# Reshaping an antibody against ribosomal protein L11 methyltransferase

The target, a ribosomal protein L11 methyltransferase from a termite gut metagenome (possibly one domain): MNYLEFTFHTIPSTEIIHDVLSAVLGEVGFDSFMEHECGIKGYIPKEAFNKEAMEEALRDFPLDDVRISYIWQEAEDKDWNEEWEKNRQ

The starting antibody Fv: VH: DVQLVESGGGLVQPGGSRKLSCAASGFTVSSYDMHWVRQAPEMGLEWVAYIYYKNGYQYYGDTVKGRFTISRDNPKNTLFLQMTSLRSEDTAMYYCARELGNDRIYPSGMAYWGQGTSVTVSS VL: NIMLTQSPSSLAVSAGERVTMSCKSTQSLQEGDDGKSVLAWYQQKPGQSPKLLIYWASTRYSGVPDRFTGSGSGTDFTLTINSVQPEDLAVYYCHQLFLPFTFGGGTKLEIK

Let's begin with the site. Heavy-chain tyrosines surrounded the target's Ile11 and Arg67, while heavy CDR3 reached the helix bearing Glu55, Leu58 and Arg59. The light chain lay along the target strand containing Tyr70 and Trp72.

Numbering is sequential along each chain, and residues not marked heavy or light belong to the target. Every structure, and every verdict on whether a swap helped, hurt or preserved binding, came from computation rather than measurement.

## Heavy Y52V/Y57N

Heavy Y52V/Y57N scored far below the start. Both CDR2 rings had rested against Ile11, one also reaching Arg67 and the other Pro12. The variant could not be placed reliably, perhaps because smaller side chains left Ile11 uncovered.

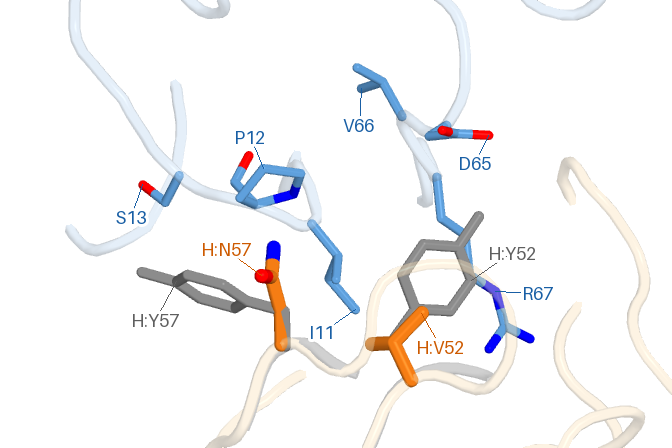
Heavy Y52V/Y57N overlaid on the earlier pose, with old side chains gray, new ones orange and target residues, including Ile11, Pro12 and Arg67, blue. Throughout, dashed lines are the polar contacts of just the one model drawn; the text goes by what most predictions agree on, which may be fewer bonds.

## Light E31L/G32V

With light E31L/G32V, predicted affinity rose sharply. In CDR1, light Gly32 had offered only a backbone hydrogen bond to Tyr70. Valine kept it and nestled among Phe6, Phe49, Lys51, Met54, Glu55 and Tyr70, apparently filling a partly hydrophobic pocket. Light Leu31 stayed against Tyr70 and added a backbone bond to Trp72, so either swap may have contributed. This became the working design.

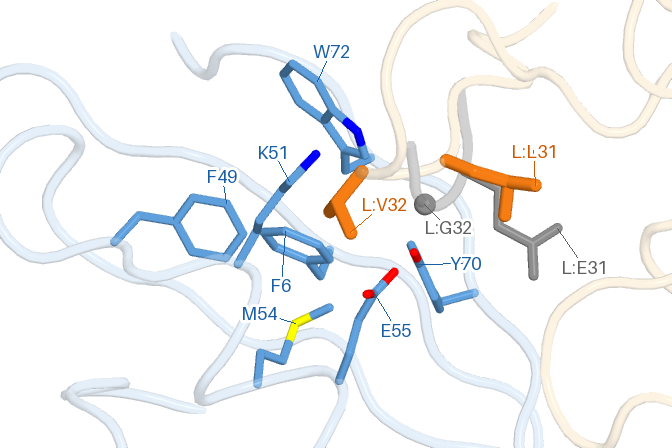
Light E31L/G32V beside Phe6, Phe49, Tyr70 and Trp72.

## Heavy N55G/I105Y

Heavy N55G/I105Y was predicted to be strongly deleterious. Heavy Asn55 had bonded to Asp65's backbone, and heavy Ile105 had leaned on Leu58 and Arg59. No dependable pose emerged; the lost bond or a bulky ring against the helix could have been responsible.

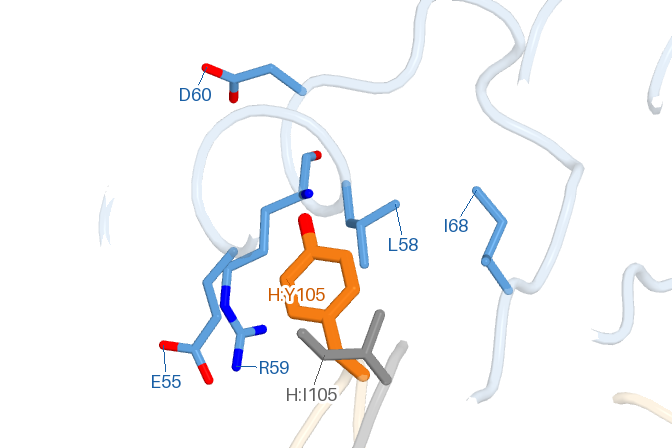
Heavy I105Y overlaid on the earlier pose near Leu58 and Arg59.

## Heavy Y106F and light F98V

Predicted affinity fell steeply with heavy Y106F and light F98V, and the binding geometry became uncertain. The first removed a hydroxyl that had bonded to Glu55. The second removed a ring spanning Thr7, His9 and Ser69 through Ile71, a surface probably too broad for valine.

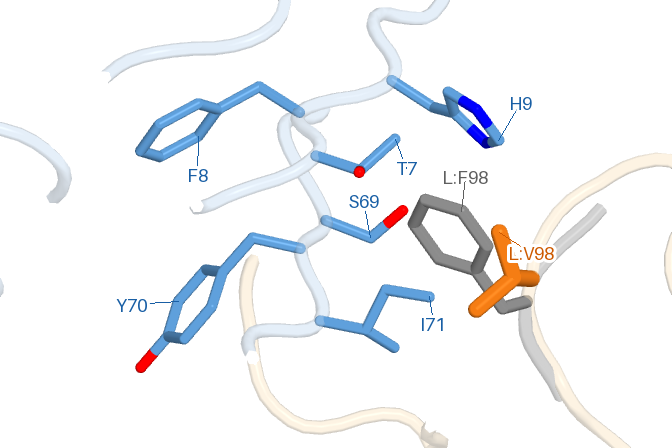
Light F98V beside Thr7, His9 and Ile71.

## Light L29R/Q30M

Light L29R/Q30M scored far below the working design. Light position 29 only grazed the target before and after. Light Gln30, however, had lain against Trp72 and paired with its backbone, and methionine did neither. Light Ser28 also lost its bond to Trp72, suggesting that the loop had shifted.

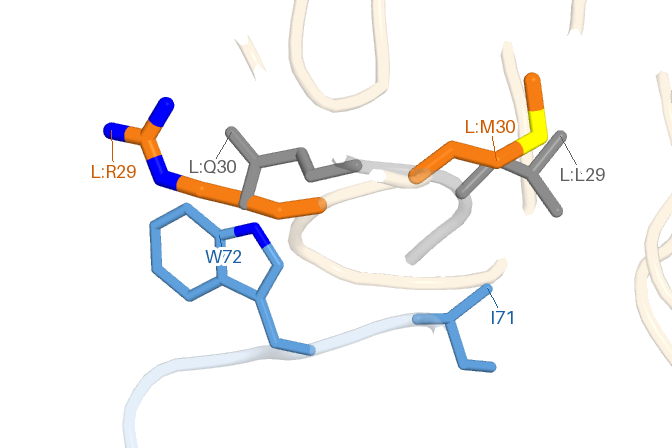
Light L29R/Q30M near Ile71 and Trp72.

## Heavy Y52W/D103V

The next round, heavy Y52W/D103V, brought a large fall in predicted affinity. The bigger ring left Ile11 and lay along Asp65, Val66 and Arg67. Valine gave up heavy Asp103's salt bridge to Arg59 and its backbone bond to Arg67. Either loss could have mattered.

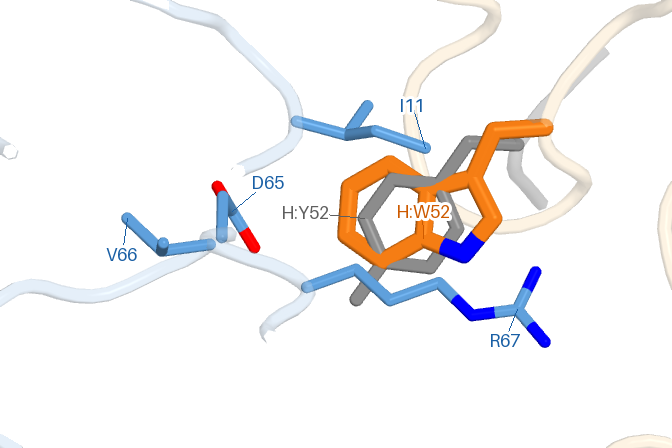
Heavy Y52W among Ile11, Asp65, Val66 and Arg67.

## Heavy I105L and light L31Q

Heavy I105L with light L31Q was predicted to be neutral. Leucine, chemically close to isoleucine, still met Leu58 and Arg59 and added Glu55. Glutamine preserved the contacts with Tyr70 and Trp72 and bonded to Tyr70's backbone. Neither swap was kept.

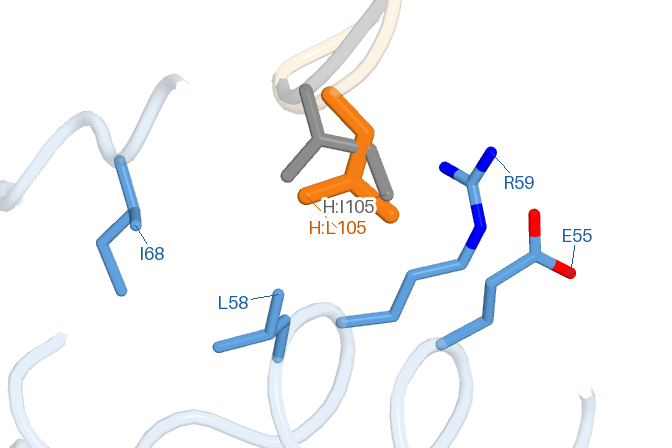
Heavy I105L beside Glu55, Leu58 and Arg59.

## Light L31Q/V32A

Light L31Q/V32A scored below the working design. Glutamine made the same contacts as in the previous round, but alanine no longer reached Phe6, Met54 or Glu55. That pointed toward an underfilled pocket, though alanine was not tested alone.

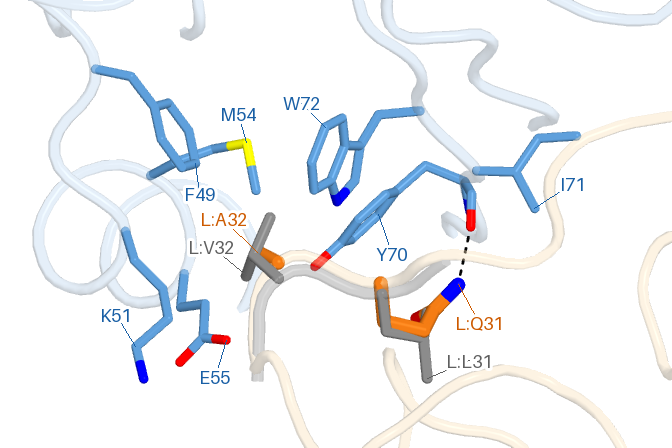
Light L31Q/V32A near Phe49, Lys51 and Tyr70.

## Heavy Y50Q/I105E

Heavy Y50Q/I105E was predicted to be highly deleterious, and no trustworthy pose was found. Heavy Tyr50 had covered Ile11 and hydrogen-bonded to Arg67. Besides losing that ring, the variant put a charge where heavy Ile105 had met Leu58, plausibly a costly place to shed water.

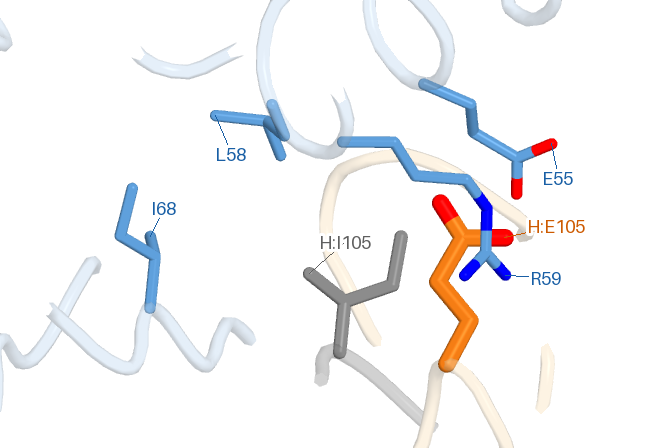
Heavy I105E overlaid on the earlier pose near Glu55, Leu58 and Arg59.

## Heavy R104A and light F98L

Together, heavy R104A and light F98L scored far below the working design. Alanine could not replace arginine's hydrogen bonds to the backbones of Arg59, Leu63 and Val66, and leucine lacked the flat face that light Phe98 had laid across the strands. Without a reliable pose, the cause stayed open.

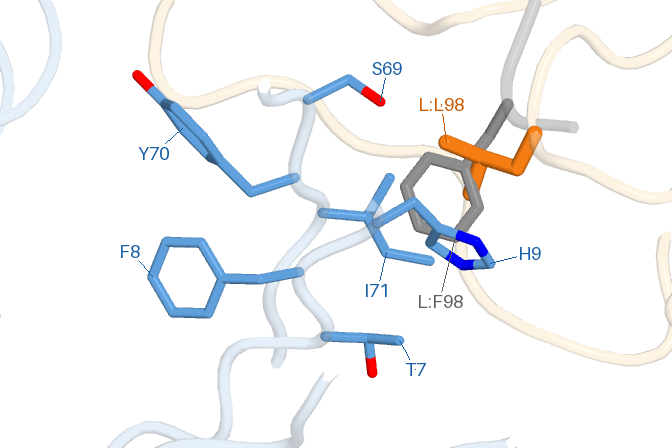
Light F98L beside Thr7, His9 and Ile71.

## Heavy R104Y and light V32A

Predicted affinity held about level with heavy R104Y and light V32A. Tyrosine traded arginine's hydrogen bonds for packing against Arg67, while alanine touched only Lys51 and Tyr70. The contacts did not readily explain why these losses were tolerated. The working design stayed unchanged.

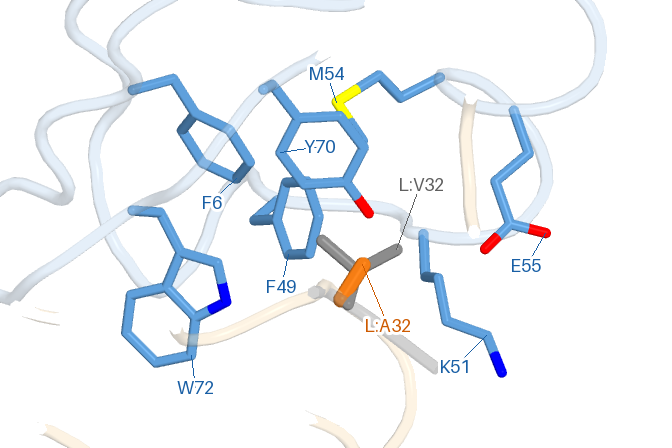
Light V32A near Phe49, Lys51 and Tyr70.

## Heavy K54L/P107R

Heavy K54L/P107R was predicted to be beneficial. In CDR2, leucine replaced a bond to Asp64's backbone with packing against Asp65. In CDR3, arginine pressed against Arg67, which proline had only brushed. Like charges normally repel, but heavy Glu99 gained a salt bridge to Arg67 that may have compensated. Both swaps were carried forward.

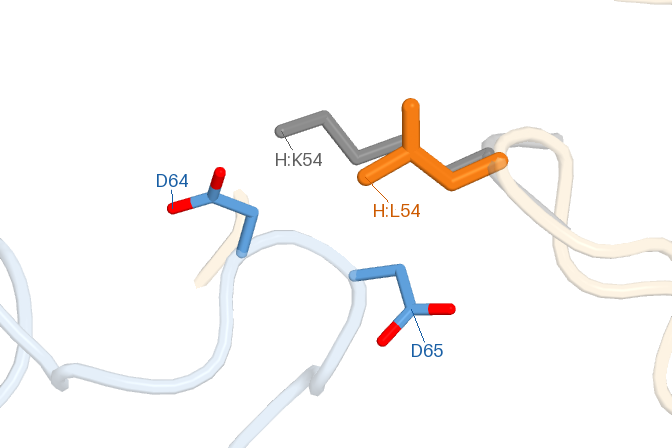
Heavy K54L beside Asp64 and Asp65.

## Heavy R104Y/Y106F

With heavy R104Y/Y106F, predicted affinity fell sharply. Heavy position 104 lost its bonds to Leu63, Val66 and Ile68, and this time tyrosine scarcely met the target. Heavy Phe106 still touched Glu55 but lost the hydrogen bonds to Glu55 and Tyr70. Heavy Glu99's salt bridge also vanished, suggesting a wider disturbance of CDR3.

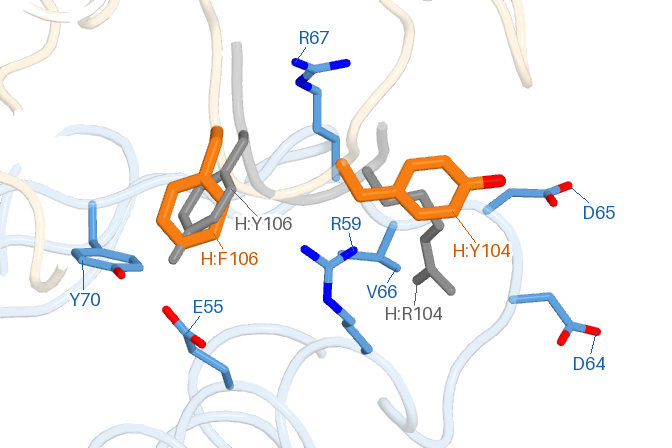
Heavy R104Y/Y106F near Glu55, Val66, Arg67 and Tyr70.

## Heavy Y106I and light Q30R

Heavy Y106I with light Q30R scored above the working design and replaced it. Isoleucine stayed against Tyr70 without tyrosine's hydrogen bonds, so those appeared dispensable here. Arginine retained both the packing and the backbone pairing with Trp72, and light Leu99 regained a backbone bond to His9. The contacts did not reveal which swap drove the gain.

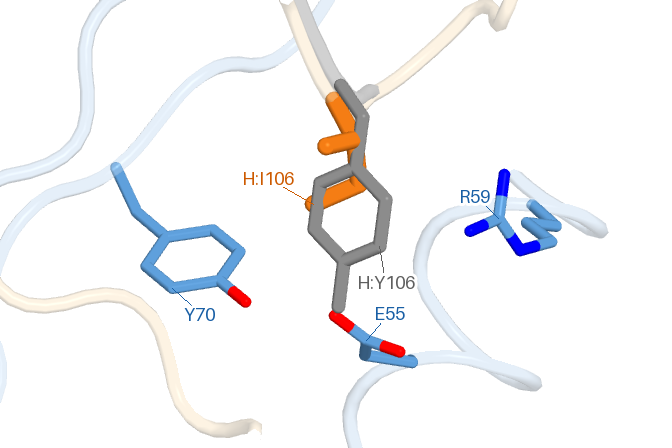
Heavy Y106I near Glu55, Arg59 and Tyr70.

## Heavy Y52W and light V32N

Heavy Y52W plus light V32N was predicted to be severely deleterious. Tryptophan kept Ile11 this time, but nearby heavy Asn55 lost its bond to Asp65. Light Asn32 bonded to Lys51's backbone while losing Phe6 and Phe49, perhaps because a polar amide suited that aromatic corner poorly.

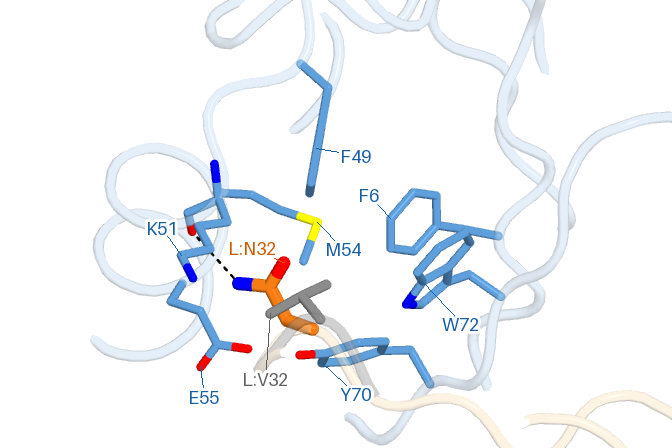
Light V32N among Phe6, Phe49, Lys51 and Tyr70.

## Light R30Y/D34V

Light R30Y/D34V scored far below the working design and yielded no convincing pose. Light Arg30 had held Trp72, whereas light Asp34 had only skimmed Lys51. Either a rigid ring or a branched valine might have distorted CDR1.

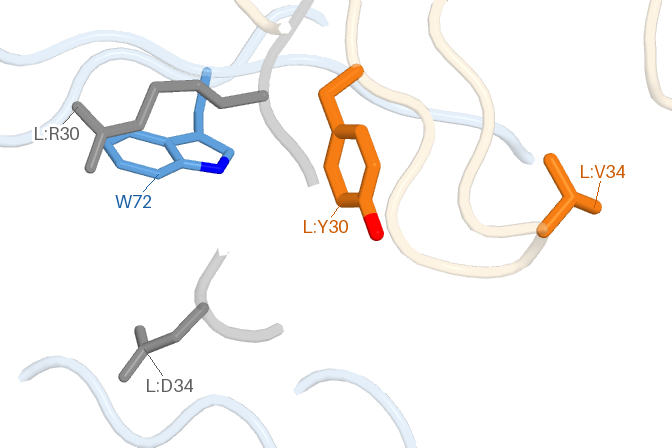
Light R30Y/D34V near Trp72.

## Heavy K54L/Y106I/P107R and light Q30R/E31L/G32V

The best design carried these six swaps, scored far above the start and had a confidently modelled interface.

Its sequence: VH: DVQLVESGGGLVQPGGSRKLSCAASGFTVSSYDMHWVRQAPEMGLEWVAYIYYLNGYQYYGDTVKGRFTISRDNPKNTLFLQMTSLRSEDTAMYYCARELGNDRIIRSGMAYWGQGTSVTVSS VL: NIMLTQSPSSLAVSAGERVTMSCKSTQSLRLVDDGKSVLAWYQQKPGQSPKLLIYWASTRYSGVPDRFTGSGSGTDFTLTINSVQPEDLAVYYCHQLFLPFTFGGGTKLEIK

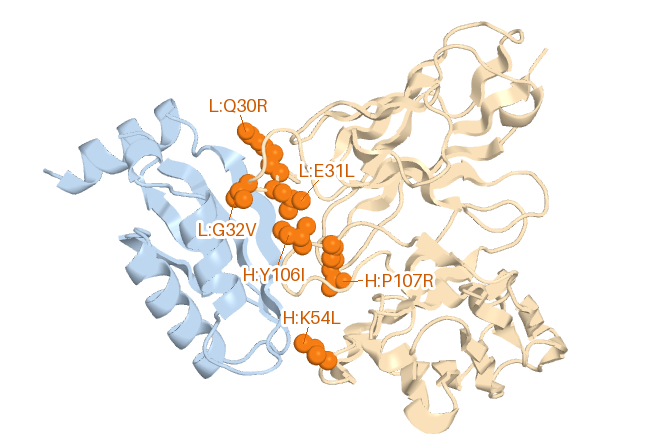
The final complex, with the target pale blue, the antibody pale orange and changed side chains as orange spheres.

So what did this target want? On the light chain, the predictions favored a compact hydrophobic valine at 32, facing Phe6, Phe49 and Tyr70. They also favored arginine or glutamine at 30, paired with Trp72, and phenylalanine at 98 across the strands. Light position 31 accepted leucine or, in one pairing, glutamine.

On the heavy chain, they favored tyrosines around Ile11, aspartates at 33 and 103 opposite Arg67 and Arg59, and aliphatic side chains at 105 and 106 against Leu58 and Tyr70. Heavy Leu54 and heavy Arg107 were favored as a pair, and heavy Arg104 held the target's loop backbone, though it was once replaced without net cost.

Because swaps always came in pairs, the warnings remained tentative. The predictions argued against shrinking light Phe98 or the rings around Ile11, and against asparagine at light 32, methionine or tyrosine at light 30, tryptophan at heavy 52, phenylalanine at heavy 106, and a ring or negative charge at heavy 105.